The target is a putative LPS biosynthesis related glycosyltransferase from Sphingobacteriaceae.

Target sequence: MKHAVEEGNDNILLSIIIATYNAERYIREGLLAVSNNIQAAYEIIIVDGNSQDNTVKIINQLHLDHCHLTSEPDKGIYDAMNKGIMSAKGKWILFLGADDRLLPSFNEILPELQDQHSIYYGNCRNGEHQLGGAFSQARLAKMNLCHQAILYPRQVFEKYKFNLKYPVFADYLLNMQCWGDKAIHKIYVPVDIAYYDMEGYSSTARDPDFIRDKPFFVKKHLGLFIYIKYRFRKFKESRKPGSKFF

Starting minibinder sequence: MKINFDDFETFEQLLEFIVRVKQKYGLEDDATLDEVFQVLFEQGYDIYDDDDDDFFDDDDDFDFLFRQ

The two are predicted to dock like this:
Amino acid sequence: MKHAVEEGNDNILLSIIIATYNAERYIREGLLAVSNNIQAAYEIIIVDGNSQDNTVKIINQLHLDHCHLTSEPDKGIYDAMNKGIMSAKGKWILFLGADDRLLPSFNEILPELQDQHSIYYGNCRNGEHQLGGAFSQARLAKMNLCHQAILYPRQVFEKYKFNLKYPVFADYLLNMQCWGDKAIHKIYVPVDIAYYDMEGYSSTARDPDFIRDKPFFVKKHLGLFIYIKYRFRKFKESRKPGSKFF
Amino acid sequence: MKINFDDFETFEQLLEFIVRVKQKYGLEDDATLDEVFQVLFEQGYDIYDDDDDDFFDDDDDFDFLFRQ
């Protein structure tokens, strides 16, 4: 018997995992941006952390096709993302926050998705501001790429998952693991994937465990050559008044 | 003296540089990277890499990089 004829569509290109928690202000427009813009076979997997506002009600009222909702307590956004990964059937996985907005230009990356051993990633944008460009291991040691602009092949999650010890920077750790893994290709495509909100720009979230552990992860996953270069940059930044480099 | 750390093409070149710094300034063989960096700083070396100015037009841009 052939796969998926009666159970679902094994040719789903993209699983979009959206972690929600008390997101009533944002979730309607976020889901409509997905359903209105994507020109491929996709599914939406919403993992709600037991919201206490109208988030779940709003999701249910939209009656979106190919949309699956689970609502239960979780241990933070990355716990929700790990749960969504377990049910994802798409060849590639995209993670969006409830306040992220998928852009119509996203569709320009779809023809590039040919190698299921490759991460494809693009840019985030807010008006004239763009966060993007190619990431070498050396650049990744110094800064993370835009999480909502990354399409992970599903097989990445056969080997890796988000580490819940790091409530803010588990994605940065995952990216270091992927960039250090020679079996995974990393392909930059100069396409705007998602809008990012400058109002959430100021860093109010902290992850002291990751900040402490990051030098170890750079060394372990990116190697000693990159680690020494990173350590020089960290040393230089430590001497600048007000530097928040880590 | 200016040193661009991205000009080291191999790990071996970078290690040779570190060894030479230790020898020139009398550091022990097991001196830490921080001890090496501190000596270079005290001796007036201007150490940089290709990314020093590419990601930070001002301090506000730097802050948003740590939100992810």
């Amino acid at each position: 018997m052939k796969h998926a004829v009666e159970e679902g569509n094994d040719n789903i290109l993209l699983s979009i995992i959206i972690a929600t928690y008390n997101a009533e202000r944002y979730i309607r427009e976020g889901l409509l941006a997905v359903s209105n813009n994507i020109q491929a076979a996709y599914e939406i997997i919403i993992v709600d952390g037991n919201s206490q506002d109208n988030t779940v009600k709003i999701i249910n009222q939209l009656h979106l096709d190919h949309c699956h909702l689970t609502s239960e307590p979780d241990k933070g956004i990355y716990d929700a993302m790990n749960k969504g990964i377990m049910s994802a059937k798409g060849k590639w996985i995209l993670f969006l926050g409830a306040d992220d907005r998928l852009l119509p230009s996203f569709n320009e990356i779809l023809p590039e998705l040919q190698d299921q051993h490759s991460i494809y990633y693009g840019n985030c944008r807010n008006g004239e501001h763009q966060l993007g460009g190619a990431f070498s291991q050396a650049r990744l040691a110094k800064m993370n790429l835009c999480h909502q602009a990354i399409l992970y092949p599903r097989q990445v999650f056969e080997k890796y998952k988000f580490n819940l010890k790091y409530p803010v920077f588990a994605d940065y750790l995952l990216n270091m693991q992927c960039w250090g893994d020679k079996a995974i290709h990393k392909i930059y495509v100069p396409v705007d994937i998602a809008y990012y909100d400058m109002e959430g720009y100021s860093s109010t979230a902290r992850d002291p465990d990751f900040i402490r552990d990051k030098p170890f992860f750079v060394k372990k996953h990116l190697g000693l050559f990159i680690y020494i270069k990173y350590r020089f940059r960290k040393f230089k930044e430590s001497r600048k008044p007000g530097s928040k480099f880590f | 003296m200016k040193i661009n750390f991205d000009d080291f093409e191999t790990f071996e070149q970078l290690l040779e540089f570190i060894v030479r710094v230790k020898q020139k300034y009398g550091l022990e063989d097991d001196a830490t990277l921080d001890e090496v960096f501190q000596v270079l700083f005290e001796q007036g070396y201007d150490i940089y890499d290709d990314d020093d100015d590419d990601f930070f037009d001002d301090d506000d841009d730097f802050d948003f990089l740590f939100r992810q």

Every structure and binding outcome here is a computer prediction rather than a measurement.

Problem: In the starting binder, our first baseline, loop residues F5 and L65 touch target F232 and M143 respectively, while L14 in helix 1 meets target F225 and I228. Is predicted binding stronger or weaker with F5→N/L14→V/L65→I?

Solution: Weaker, so the baseline stays. The variant cannot be placed reliably on the target. Lost hydrophobic contact is a plausible cause, but no single mutation can be blamed.

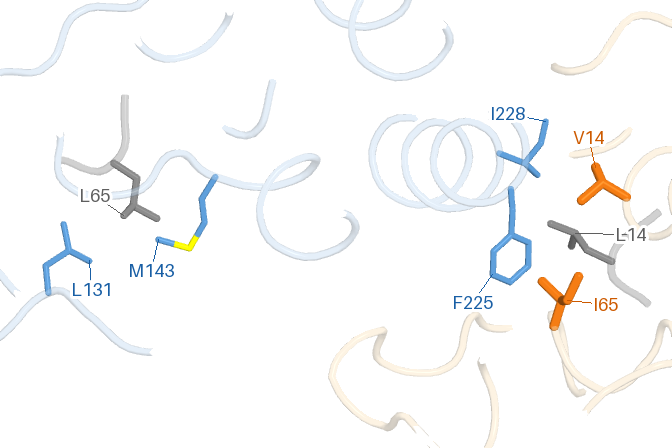
L14→V/L65→I with target L131, M143, F225 and I228, showing old side chains in gray, new ones in orange and the target's in blue. Dashes in these pictures mark polar contacts in a single prediction; a bond that most other predictions lack is treated as absent in the text.

Problem: Binder F55 grazes target M143, F62 in helix 3 touches target K244, and loop residue R67 meets target Y201. Does F55→Y/F62→Y/R67→K make the binder stick better?

Solution: No, predicted binding stays about level, and the baseline holds. In a shifted pose, Y55 has no steady partner, Y62 meets target M143, and K67 keeps target Y201. Contacts seem merely traded.

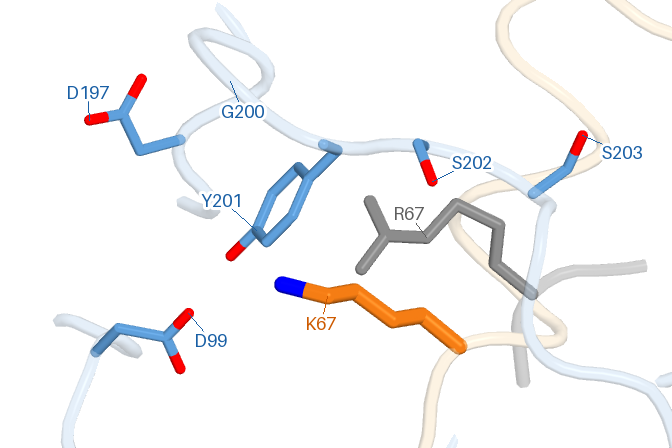
R67→K beside target D99, G200 and Y201.

Problem: Binder loop residue F55 only brushes target M143. Is F55→M expected to increase affinity?

Solution: No change is expected, and the mutation is dropped. Methionine brushes the same residue, suggesting the ring contributes little.

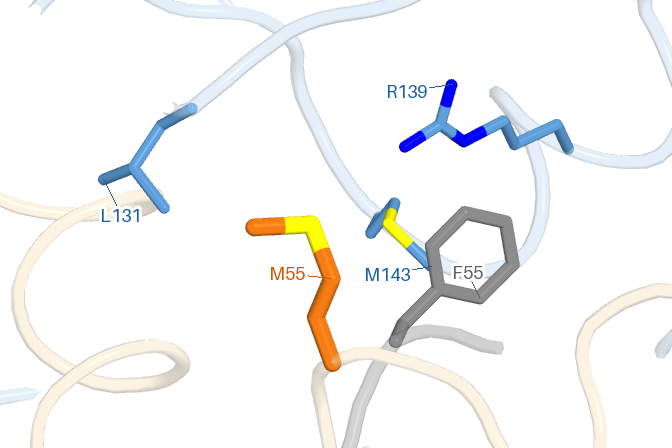
F55→M near target L131, R139 and M143.

Problem: Binder L14, in helix 1, rests against target F225 and I228. What affinity change is expected from L14→M?

Solution: None to speak of, so leucine stays. Methionine keeps both partners and reaches target K229 as the pose shifts. A flexible hydrophobic chain appears to be a fair substitute.

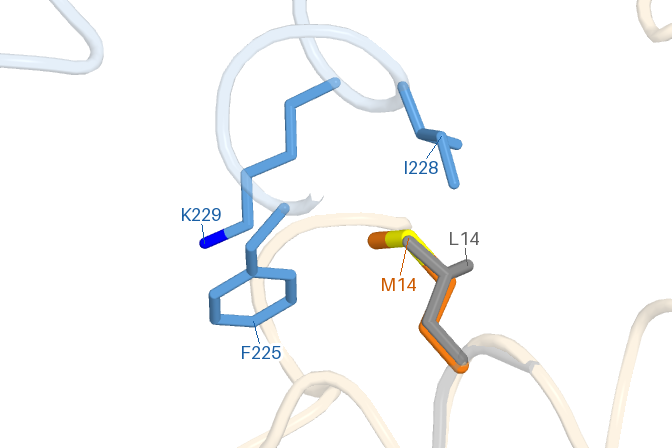
L14→M with target F225, I228 and K229.

Problem: Binder F41, in helix 2, lies against target F235 and R239. How does F41→Y rate?

Solution: Most likely neutral for predicted binding, and it is not kept. The pose shifts, but tyrosine touches the same pair, so its hydroxyl apparently adds little.

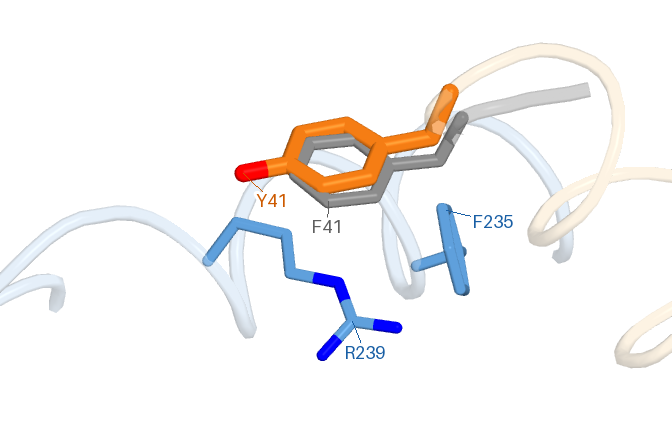
F41→Y beside target F235 and R239.

Problem: Binder loop residue F64 touches target L131. Is predicted binding stronger or weaker with F64→W?

Solution: Neither; it is about equal, and the baseline stands. The larger ring reaches target C146 and Y196 as well as L131. The contacts don't explain why this brings no gain.

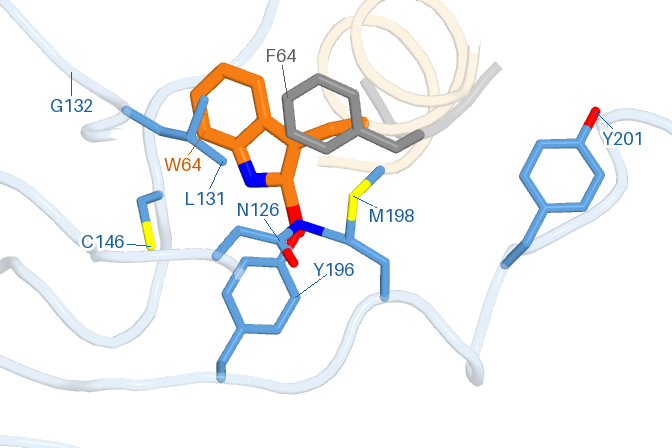
F64→W among target L131, C146 and Y196.

Problem: Binder L14 touches target F225 and I228, F37 in helix 2 meets target R231, F232 and F235, and D61 in helix 3 has no steady partner. Does L14→R/F37→L/D61→T improve the grip?

Solution: No, predicted binding worsens, and the variant is discarded. No dependable pose emerges. Adding charge to a greasy patch or removing a ring could each hurt, but their effects are not separated.

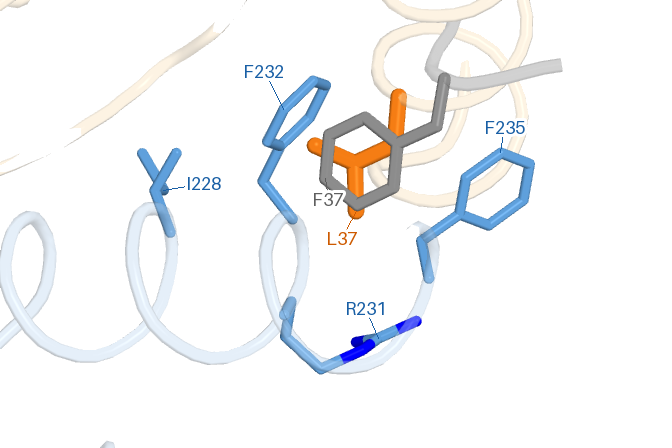
F37→L with target I228, R231, F232 and F235.

Problem: Binder F41 touches target F235 and R239, loop residue D51 pairs with target K142, and F62 meets target K244. Is F41→E/D51→E/F62→D expected to raise affinity?

Solution: No change is expected, so the baseline remains. E41 forms a salt bridge with target R239, E51 keeps the one to K142, and D62 makes only glancing contacts. As the pose shifts, binder F64 and L65 lose their packing, perhaps offsetting the new charge pair.

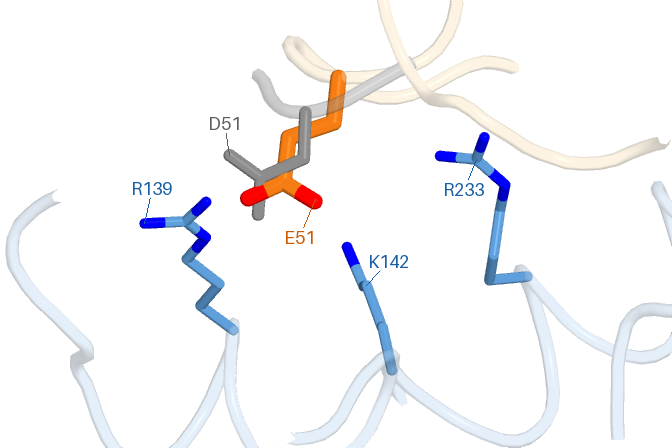
D51→E near target R139, K142 and R233.

Problem: Binder Q38, in helix 2, hydrogen bonds to target R239. In helix 3, D60 lacks a steady partner and F62 touches target K244. What affinity change is expected from Q38→K/D60→L/F62→Y?

Solution: Essentially none, and nothing carries forward. In a shifted pose, K38 leans on target F235, L60 skims the surface, and Y62 meets target V168, F169 and S203. Binder F64 and L65 again lose their packing, which may cancel any gain.

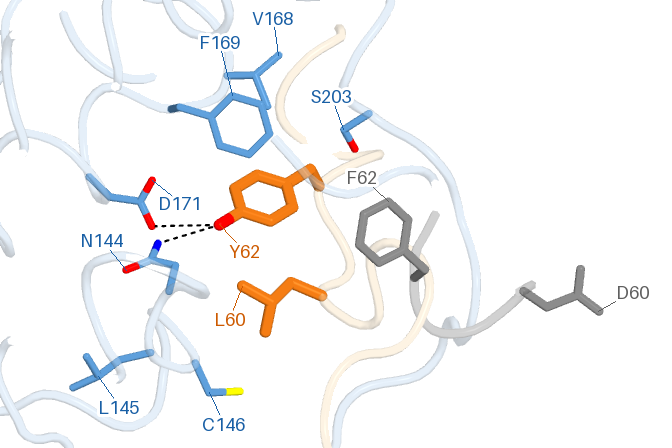
D60→L/F62→Y near target C146, V168 and F169, with the old binder overlaid on the new pose.

Problem: Binder D34, in helix 2, pairs with target R231, Y48 in strand 2 grazes target K236, and D61 has no steady contact. How does D34→T/Y48→D/D61→E rate?

Solution: Probably neutral for modelled binding, leaving the baseline in place. T34 hydrogen bonds to target R231, D48 forms a salt bridge with target K236, and E61 stays free. The pose shifts and other polar links break, suggesting an even exchange.

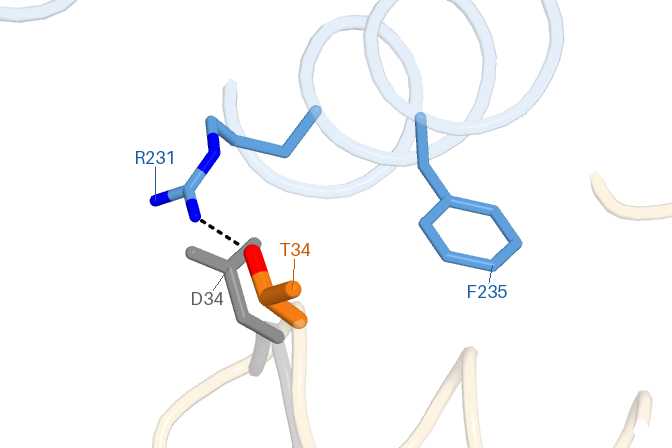
D34→T beside target R231 and F235.

Problem: Binder F11, in helix 1, sits against target L224 and F225. Is predicted binding stronger or weaker with F11→L?

Solution: Much stronger, and this variant becomes the baseline. Leucine keeps both partners while the pose shifts, bringing binder F56 against target E237 and taking binder R67 off target Y201. The smaller side chain may let the helix settle better, though the contacts alone don't explain so large a gain.

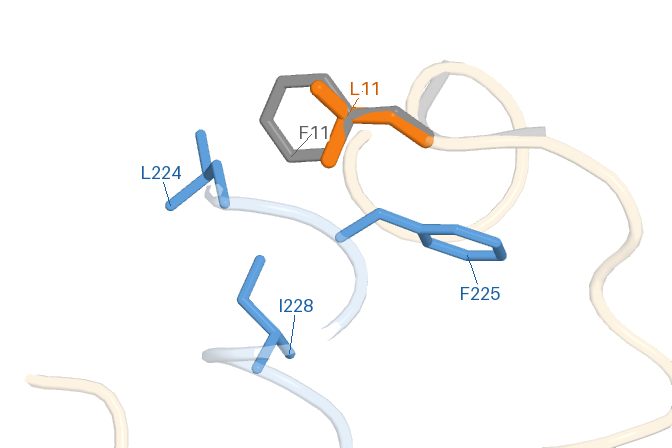
F11→L with target L224, F225 and I228.

Problem: Binder F37 nestles among target R231, F232 and F235. Does F37→W help the binder hold on?

Solution: No, predicted binding is far worse, so phenylalanine stays. Tryptophan touches target I228 in place of R231, the pose shifts, and binder I47 loses its backbone hydrogen bond to target K236. The larger ring probably disturbs a close fit.

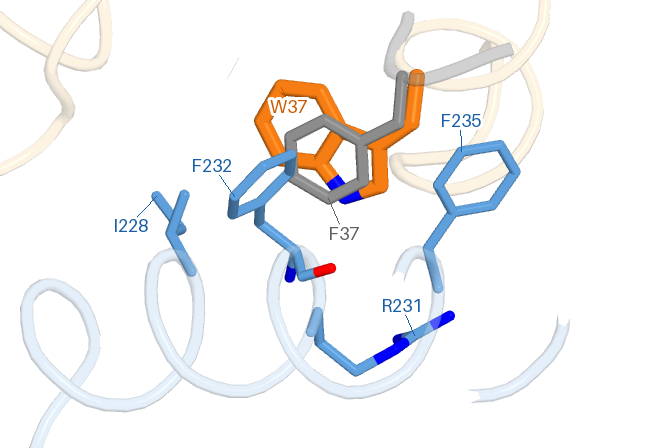
F37→W among target I228, R231, F232 and F235.

Problem: In the baseline's loops, F5 touches target F232, D63 brushes target Y201, and F66 now meets target F169, T204 and F246. Is F5→M/D63→L/F66→H expected to increase affinity?

Solution: Yes, an increase is expected, and all three join the baseline. In a shifted pose, M5 keeps target F232, L63 meets target C146, and H66 hydrogen bonds to target D99 while resting on Y201. The tail may better match this partly polar surface, but no mutation can take sole credit.

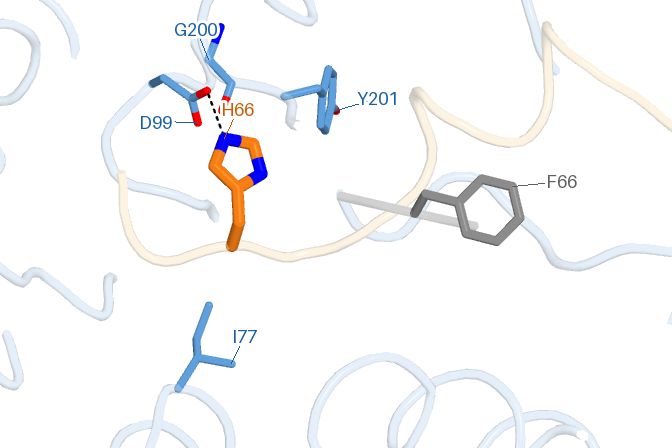
F66→H near target D99 and Y201, with the old binder overlaid on the new pose.

Problem: Binder L14 still contacts target F225 and I228. What affinity change is expected from L14→F?

Solution: A large predicted decrease, so leucine remains. Phenylalanine keeps only target I228, and binder I18 loses its own contact with that residue. A rigid ring seems to fit poorly where flexible methionine is tolerated.

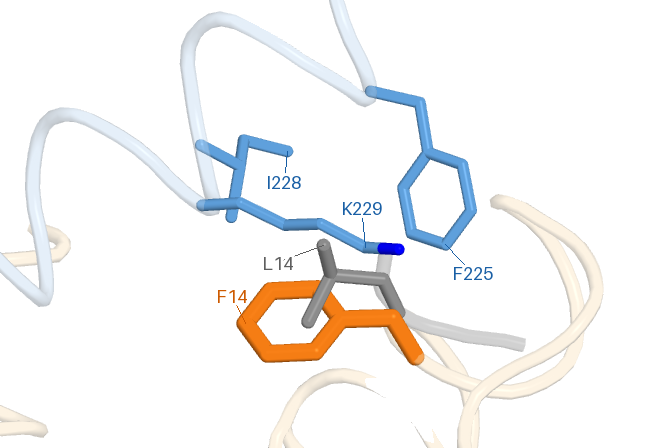
L14→F beside target F225, I228 and K229.

Problem: Binder L14 touches target F225 and I228, L33 in helix 2 meets target Y227, I228 and R231, and D51 pairs with target K142. How does L14→Y/L33→W/D51→W rate?

Solution: Most likely very harmful to predicted binding, and it is rejected. Y14 keeps its partners, W33 retains only target I228, and W51 trades its salt bridge for packing against target K142, M143 and R233. Binder I18 and F56 lose contacts, suggesting too much combined bulk.

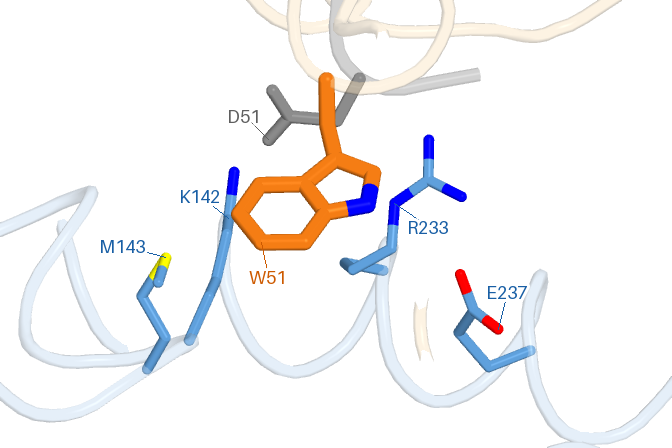
D51→W among target K142, M143, R233 and E237.

Problem: Binder loop residue D6 pairs with target K229, T10 grazes target F225, and L11 touches target L224 and F225. Is predicted binding stronger or weaker with D6→N/T10→R/L11→F?

Solution: Much weaker, and the baseline holds. N6 loses the salt bridge, R10 remains peripheral, and F11 keeps the same partners. Undoing F11→L is a likely contributor, given that mutation's effect alone, though the lost charge pair may also matter.

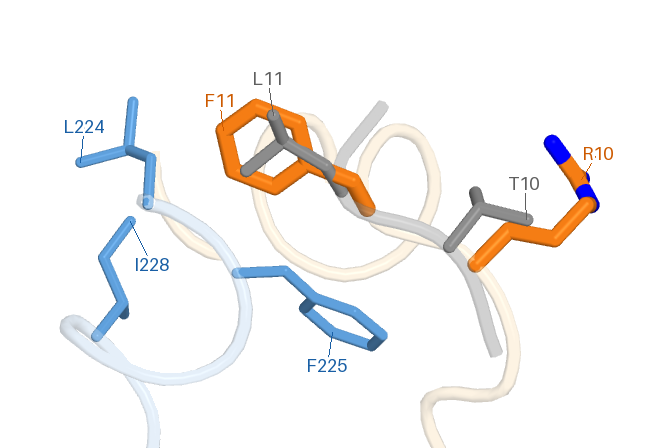
T10→R/L11→F near target L224, F225 and I228.

Problem: Binder loop residue E9 just skims target F225. Does E9→I make the binder stick better?

Solution: No, predicted binding stays roughly where it is, and glutamate is retained. Isoleucine also only skims that ring, probably too lightly for its hydrophobicity to count.

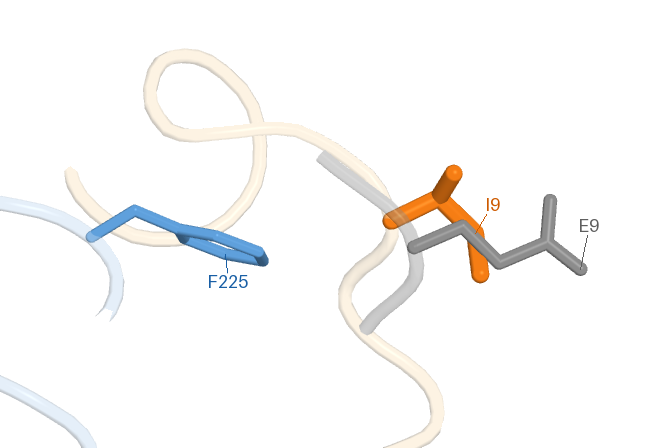
E9→I beside target F225.

Problem: Binder loop residue D7 has no lasting contact with the target. Is D7→S expected to increase affinity?

Solution: No change is expected, and the baseline stays. Serine finds no partner either, which likely explains the indifference.

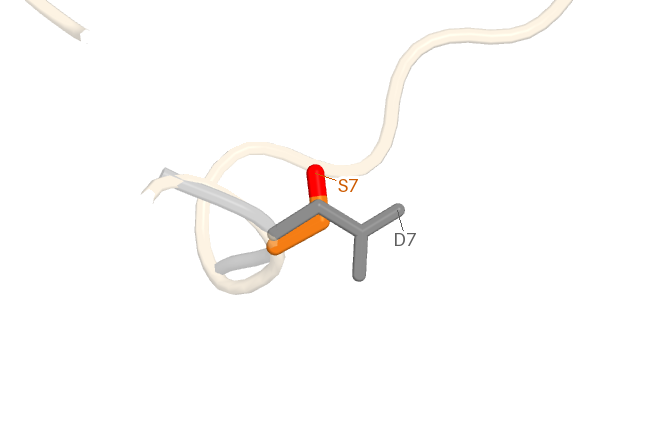
D7→S, with no target residue close enough to draw.

The best design carries F5→M/F11→L/D63→L/F66→H. It has a confidently modelled interface and is predicted to bind far better than the start.

Final sequence: MKINMDDFETLEQLLEFIVRVKQKYGLEDDATLDEVFQVLFEQGYDIYDDDDDDFFDDDDDFLFLHRQ

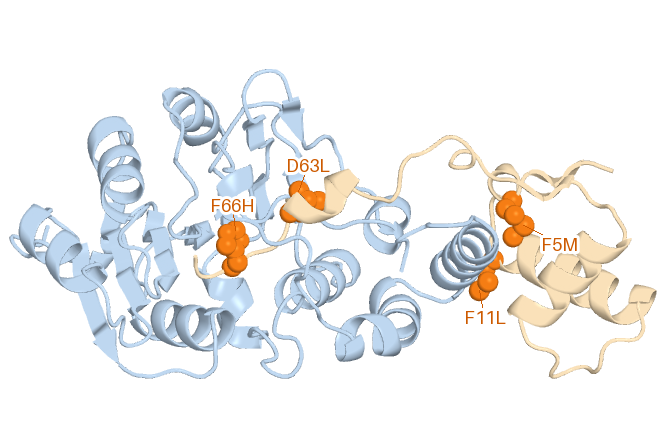
The final complex, with the target in pale blue, the binder in pale orange and side chains that differ from the start as orange spheres.

The predictions favor a closely fitted hydrophobic face against the target helix running from L224 to R239. On the binder, that means leucine at 11, leucine or methionine at 14 and phenylalanine at 37, supported by L15, I18 and L33. Around this core, binder acids D6, D34, D49, D51 and D52 pair with the target's lysines and arginines, although none is tested alone.

In the binder's tail, the favored design places hydrophobic L63 against target C146 and hydrogen-bonding H66 by target D99, a benefit seen only together with M5. Binder positions 7, 9, 41, 55 and 64 tolerate the substitutions tried without predicted gain. Above all, the predictions favor avoiding extra bulk in the core: phenylalanine at 11 or 14 and tryptophan at 37 each fare far worse than the smaller residue.